The binder covers a mixed surface on a YgiT-type zinc finger protein from the Rhizobium/Agrobacterium group: a helix rich in charged side chains, neighboring strands that present aromatic rings, and a small nonpolar patch on a loop.

Target sequence: MDLTDKAESKCVVVDCGICGSPGAMESIETDNFTYGSGDDSVVLSVLVPVVSCSVCEEAYTGEAAEIIRDAAVRQHLASL

The starting design is a 91-residue minibinder: GPSFFMQIILTPKSVVMLGNVPDSFKEEEILKKSKKLKKPSVTVSVLERDGEATLFVPPNPKSKKSNRIVKRGSLKDVLKEAKKVIEELLQ

Predicted complex (target, then binder):
């Protein structure tokens, strides 16, 4: 129940981790990534927070996104 | 939560380090080998959870795959691989 209200809009204002600007925007976006290498690789899809900063014109994902990607990998491995 | 997290963001102007970045990634040799990347920025991350480390790297530029590549292993091995990837990206 305490997970219900982060979505007052489609994004949240955060400090940019790259340049320190206080007005960067964090929004949930689809990320497709490859797990593994060579012929056995697979593409996994997740929804992750992405920070976009209009000051430095960069976009990046942080620790929360990597936790989500790791969980997707673990789910994939468990399904084999 | 995770027992280890680090993230290194390579931008056209800088190398940004987030989380628990070991001193071996802060060596002057890595900075000397740097060449400024053109946009977009790229990210290399390492996360360890439940004794298994995961390496998140940008796609190989010679590959037709456009997605980030994820590799897994011991924290020691994953950190070693992360350093090699960063050195390649900075050349």
């Amino acid at each position: 129940m305490d997970l219900t209200d982060k979505a007052e809009s489609k994004c949240v204002v955060v400090d940019c981790g790259i340049c320190g600007s206080p007005g960067a925007m964090e929004s949930i976006e689809t990320d497709n990534f490859t797990y593994g290498s060579g012929d056995d690789s697979v593409v996994l899809s997740v929804l992750v927070p992405v920070v976009s900063c209009s000051v430095c014109e960069e976009a990046y994902t942080g620790e929360a996104a990597e936790i989500i990607r790791d969980a997707a990998v673990r789910q994939h491995l468990a399904s084999l | 939560g995770p027992s280890f997290f680090m993230q290194i963001i390579l931008t056209p102007k800088s190398v940004v380090m987030l989380g628990n970045v070991p001193d071996s990634f802060k060596e002057e040799e890595i900075l000397k080998k740097s060449k400024k990347l053109k946009k977009p920025s790229v990210t290399v991350s390492v996360l360890e959870r439940d004794g298994e480390a995961t390496l998140f790297v940008p796609p190989n530029p010679k590959s037709k795959k456009s997605n980030r590549i994820v590799k897994r292993g011991s924290l020691k091995d994953v950190l070693k691989e992360a350093k090699k990837v960063i050195e390649e990206l900075l050349q």

The binder's strands lie against the target helix from E63 to L77, reaching target I18, E58 and Y60 on one side and F33, T34 and Y35 on the other. All structures and binding outcomes here are computer predictions based on a model's assessment of the interface, not measurements. Each candidate is made from the reference, meaning the best design so far, and its swaps are carried forward only if it improves on that design.

The first candidate, V16Q+L47H, is expected to hurt binding badly. In the reference, binder V16 on strand 2 rests against target I18, while L47 on strand 3 lies across target I67 and D70. The candidate cannot be placed reliably on the target. Putting polar groups against these isoleucines plausibly spoils hydrophobic packing, though either swap could be responsible.

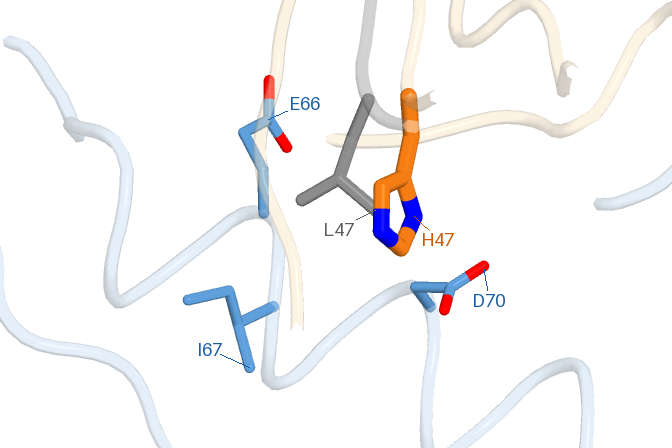
L47H is shown with the candidate laid onto the reference pose, the old side chain in gray, the new one in orange, and target E66, I67 and D70 in blue. Each close-up shows one of several predicted models, with close polar atoms joined by dashes; the description keeps to bonds found in a majority of the models.

F56R+V70L is expected to make little difference. On binder strand 4, F56 spans target E66, R69 and D70; arginine stays against R69 and forms a salt bridge with E66. On strand 5, leucine gives up valine's hold on target F33 and Y35. Binder R72 also loses its salt bridge to target D70, but new contacts, including binder P61 against target Y60, may compensate.

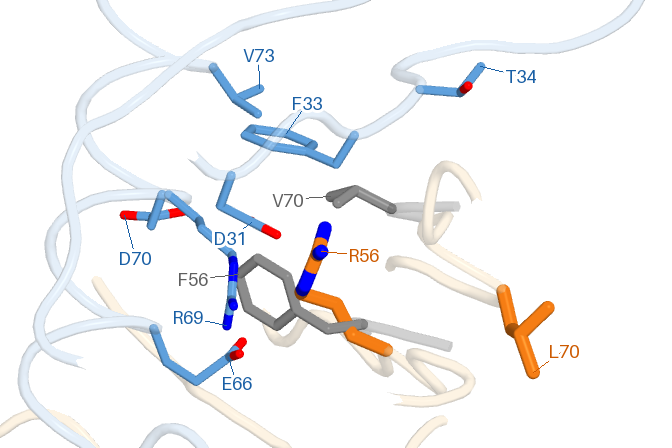
F56R+V70L is shown with target F33, E66, R69 and D70.

With F5M+Q7K, both on strand 1, binding is expected to suffer. Methionine keeps the phenylalanine's contact with target E63 but loses E66. Lysine preserves the glutamine's hydrogen bond to the target T61 backbone and adds a salt bridge to target E66, while bringing its charge close to target R69. That repulsion or the missing ring may outweigh the gains.

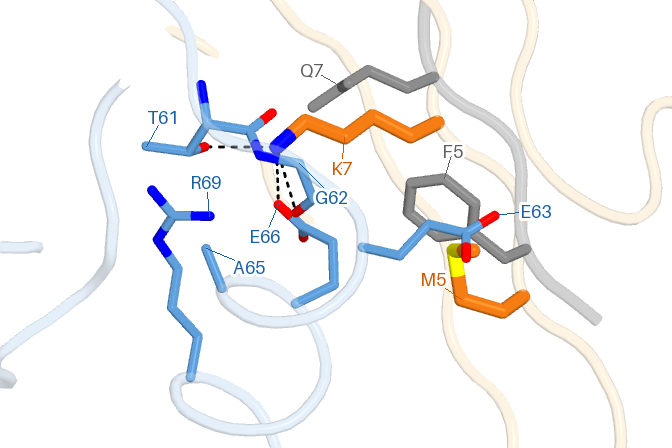
F5M+Q7K appears beside target T61, G62, E63, E66 and R69.

K39Q+E52H leaves predicted binding about where it was. Binder loop position 39 stays at the fringe, while position 52 goes from grazing target R74 to leaning on Y35. The pose shifts, and binder T54 takes over from S45 in hydrogen bonding to target E66, so the rearrangement looks like an even trade.

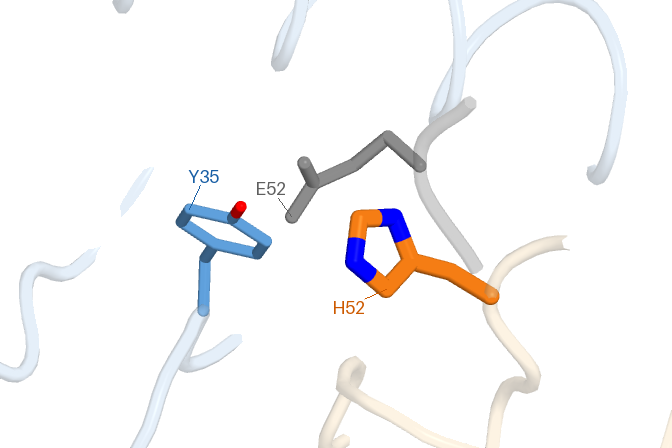
E52H is shown near target Y35, with the old binder laid onto the new pose.

L47M+E52D is expected to hurt. Methionine keeps the leucine's contacts with target I67 and D70 and adds E66, while aspartate, like glutamate, only brushes target R74. The contacts do not explain the decline, although a flexible methionine may cost more to hold in place.

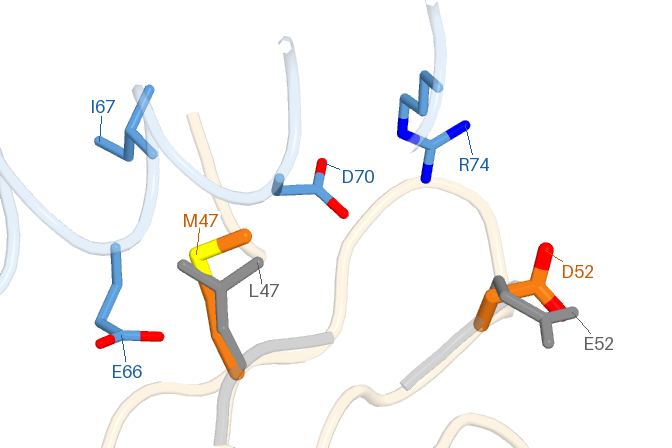
L47M+E52D is drawn with target E66, I67, D70 and R74.

On strand 5, I69K+K71V is expected to hurt binding. Binder I69 skims target T34 and G36, and lysine skims only T34; position 71 makes no lasting contact in either form. So little changes at the interface that the cause is unclear.

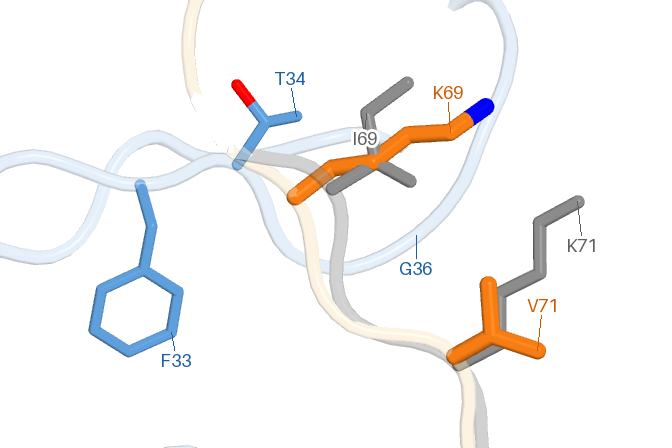
I69K+K71V appears with target F33, T34 and G36.

For N67M+R72K, the expectation is weaker binding. Binder R72 on strand 5 stretches along target Y35, V73 and L77 and pairs with D70. Lysine retains the salt bridge and Y35 but loses V73 and L77, suggesting that arginine's size matters as well as its charge. Binder loop position 67, previously peripheral, gains a backbone hydrogen bond to target T34 and touches R69, while binder V70 leaves target F33 and Y35. Neither swap can be blamed alone.

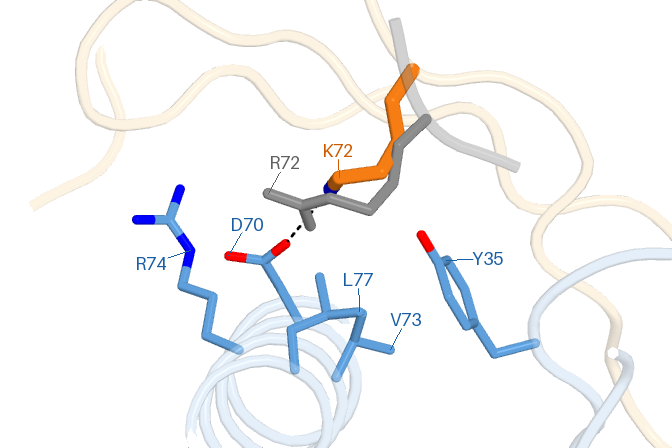
R72K is shown among target Y35, D70, V73, R74 and L77.

F5Y+R68H is expected neither to help nor to hurt. Tyrosine keeps a ring against target E63 and E66 and adds a hydrogen bond to the E63 backbone. In the binder loop, R68 has hydrogen bonds to target T34 and T61 and a salt bridge to E66, but sits near the target's positive R69. Histidine exchanges all this for packing against target F33 and T34, which suggests that the arginine is replaceable.

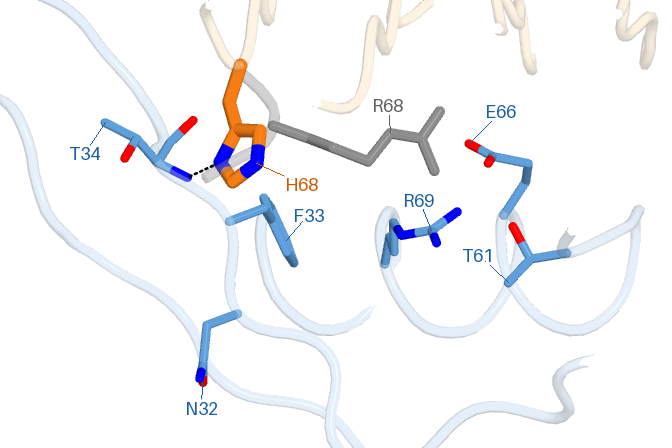
R68H is drawn with target F33, T34, T61, E66 and R69.

I9E+L18Q is expected to hurt a great deal. Binder I9 on strand 1 nestles against target I18 and Y60. Glutamate loses Y60 and places a negative charge near target E58, a likely penalty on top of the lost hydrophobic packing. Binder position 18 loses only a glancing touch with target G17, making I9E the likelier cause.

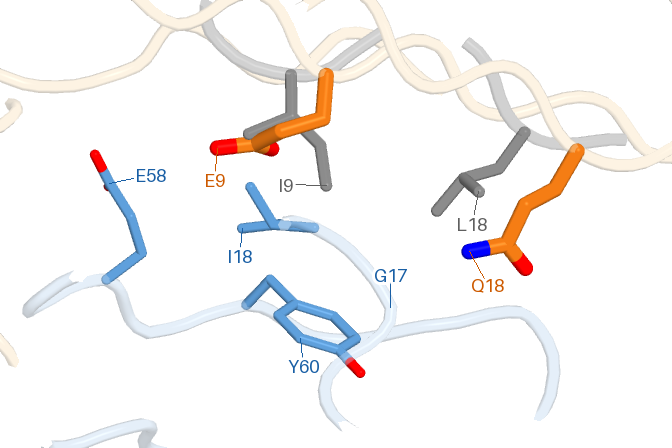
I9E+L18Q appears beside target G17, I18, E58 and Y60.

No real change is expected from R68Q+I69A. Glutamine drops the arginine's polar contacts and merely grazes target T34, and binder V70 loses its aromatic partners. However, binder N67 and A69 now form backbone hydrogen bonds with target T34, and A69 meets target Y35. The segment seems able to compensate through its main chain.

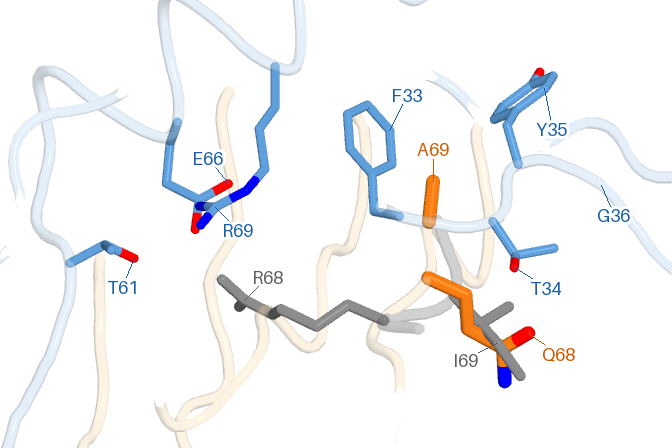
R68Q+I69A is shown with target T34, Y35, T61, E66 and R69.

Q7H+P12R is expected to hurt severely. In the reference, binder Q7 hydrogen bonds to the target T61 backbone, and loop residue P12 lies at the edge of target E58. The candidate has no dependable modelled placement, so its contacts cannot be read. Histidine may fail to reproduce the glutamine's bond, or losing proline may loosen the loop.

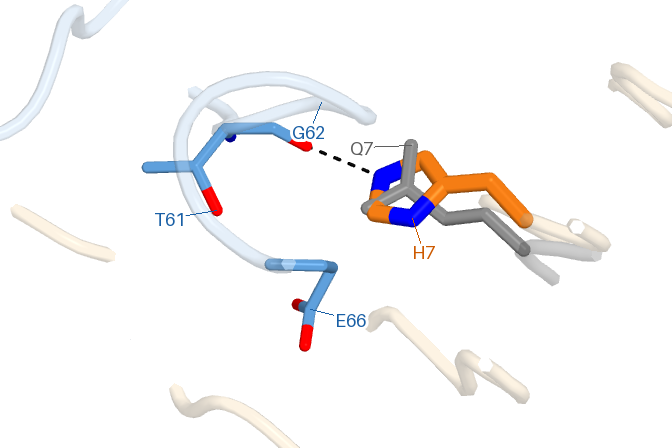
Q7H is drawn near target T61, G62 and E66.

The expected effect of P2A+E52N is negligible. Binder P2, in the opening loop, rests on target I67, whereas alanine only brushes E63. Position 52 remains in faint contact with target R74. Neither original side chain appears essential.

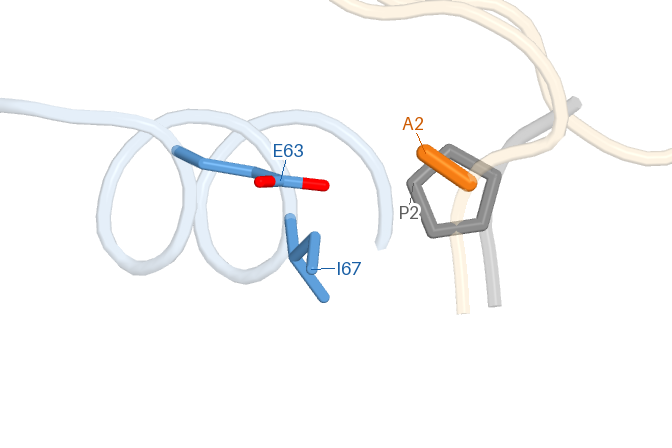
P2A is shown with target E63 and I67.

Q7H+T11N is expected to do serious harm to binding. These strand 1 positions ordinarily meet the target T61 backbone and E58, respectively, but the candidate settles into no trustworthy pose. Seeing this with different partner swaps points toward Q7H, though it is not tested alone.

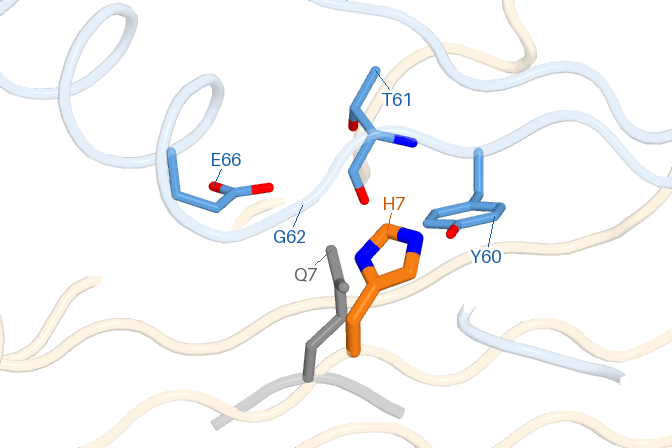
Q7H appears with target Y60, T61, G62 and E66.

T11A+S41K is expected to hurt. Both binder positions engage target E58, T11 by packing and loop residue S41 by a hydrogen bond. Alanine hardly reaches it, while lysine lies against it and bonds to the target A59 backbone instead. No salt bridge appears, so an opposite charge seems not to make up for the fit of the small hydroxyl-bearing residues.

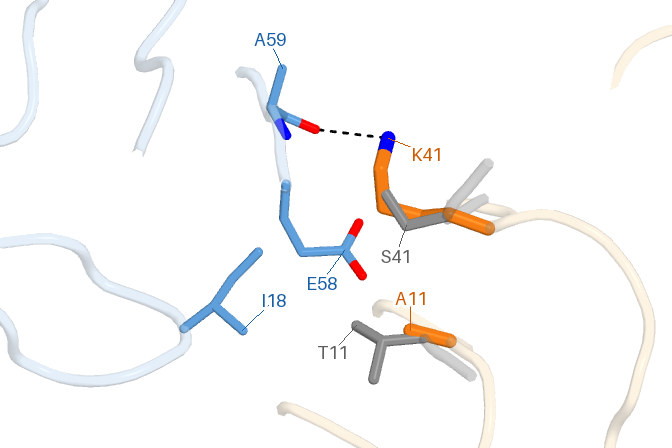
T11A+S41K is drawn beside target I18, E58 and A59.

S66E+R68D is expected to help, and it becomes the reference. Binder position 66 makes no steady contact before or after. Aspartate at 68 gives up the arginine's links to target T61 and E66, sits against F33 and T34, and hydrogen bonds to the T34 backbone. Nearby, binder P61 gains target Y60, and K62 bonds to the target E57 backbone. Relief of repulsion from target R69 may contribute, but the histidine and glutamine candidates also remove the arginine without a net gain. The added negative charge or a resettled loop may therefore matter, and the credit belongs to the pair.

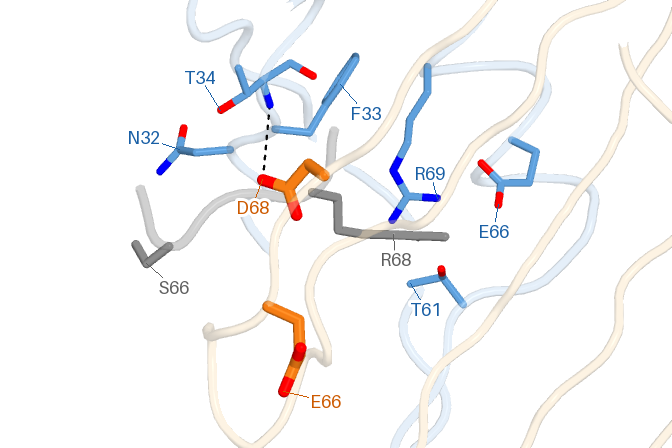
S66E+R68D is shown with target F33, T34, T61, E66 and R69.

Added to this reference, R49K+K64E is expected to hurt. Lysine at 49 on strand 3 keeps the backbone hydrogen bond and packing with target R74, and the close approach of like charges disappears. Glutamate at 64 loses a light touch with target E29 and T30, and binder P61 leaves target Y60. An acid near target E29 may unsettle the loop, though the evidence is thin.

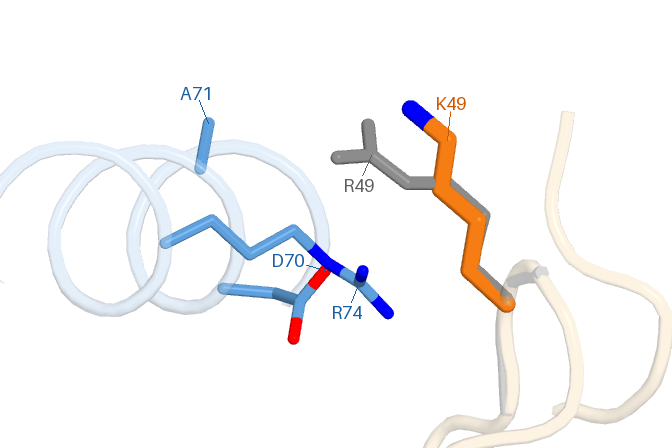
R49K appears near target D70, A71 and R74.

A large loss is expected from P2M+S45T. Methionine keeps the proline's contact with target I67 and adds E63. On strand 3, threonine still touches target E66 but lacks the serine's hydrogen bond; binder F56 also loses target E66, and V70 loses target F33. The extra methyl group may disturb a snug site, although P2M could contribute.

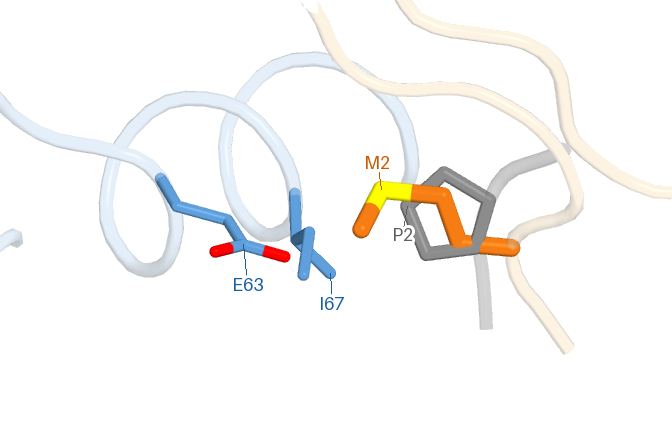
P2M is drawn with target E63 and I67.

F5H+V16F is expected to hurt sharply. Histidine still meets target E63 and E66, and phenylalanine at 16 adds target G17 to the valine's contact with I18, while binder P61 loses target Y60. These modest changes hardly explain so large a drop. Too much bulk at 16, or a smaller and more polar ring at 5, could be the cause.

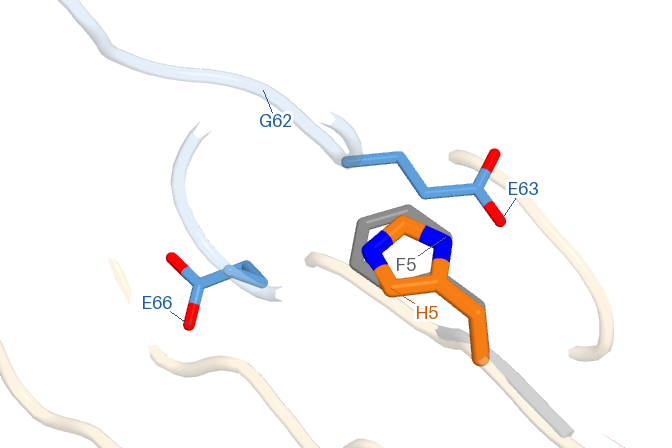
F5H is shown beside target G62, E63 and E66.

V15I+P58L is expected to help, and both swaps are kept. Binder position 15 on strand 2 stays out of the interface, and leucine on strand 4 lies against target R69 as proline does. The gains come in the following loop: binder N60 hydrogen bonds to target E58 and touches A59, and P61 reaches target T61, although K62 loses its bond to target E57. Removing proline's backbone constraint may let the loop settle closer, but an internal effect of V15I cannot be excluded.

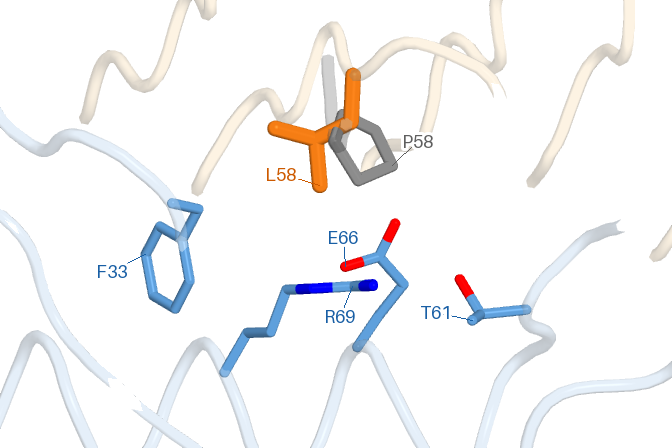
P58L appears with target F33, T61, E66 and R69.

The best design overall carries V15I+P58L+S66E+R68D. It is predicted to bind far better than the start, with a confidently modelled interface.

Its sequence is: GPSFFMQIILTPKSIVMLGNVPDSFKEEEILKKSKKLKKPSVTVSVLERDGEATLFVLPNPKSKKENDIVKRGSLKDVLKEAKKVIEELLQ

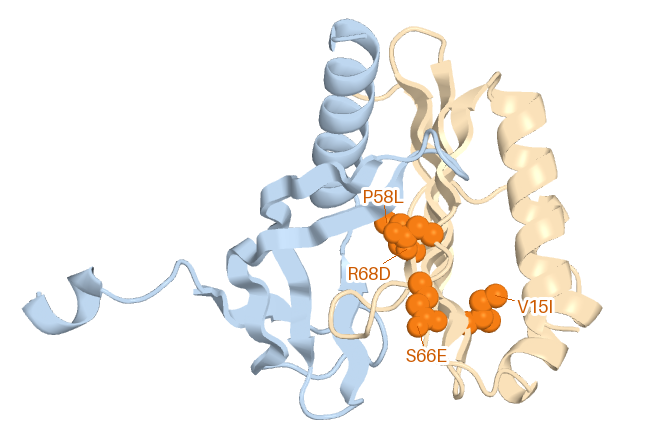
The whole final complex is shown with the target in pale blue, the binder in pale orange, and the side chains that differ from the start as orange spheres.

The predictions favor a binder that meets target I18 and Y60 with compact hydrophobic side chains, as binder I9 and V16 do, and covers the target helix with leucine at 47 and phenylalanine or tyrosine at 5. Binder F56 also lies across the helix, though arginine is tolerated there alongside V70L. The favored polar contacts are binder Q7 to the target T61 backbone, S45 to target E66, and S41, supported by T11, to target E58. Arginine at binder position 72 supplies both a salt bridge to target D70 and packing against target Y35, V73 and L77.

Both predicted improvements coincide with new contacts between the binder loop after strand 4 and the target strands. In the best design, binder P61 lies against target V50, A59, Y60 and T61, binder K62 and K65 pair with target E29 and D31, and binder D68 bonds to the target T34 backbone. The predictions favor keeping S66E+R68D and V15I+P58L as pairs, while binder positions 2, 39 and 52 tolerate some substitutions.

They disfavor polar or charged replacements at the hydrophobic sites, especially an acid at binder position 9, as well as histidine at 7. Even mild-looking swaps such as S45T, L47M and R72K occur in candidates predicted to bind less well, and added contacts alone do not ensure a gain. Because every candidate changes two residues, these preferences for single positions remain inferences.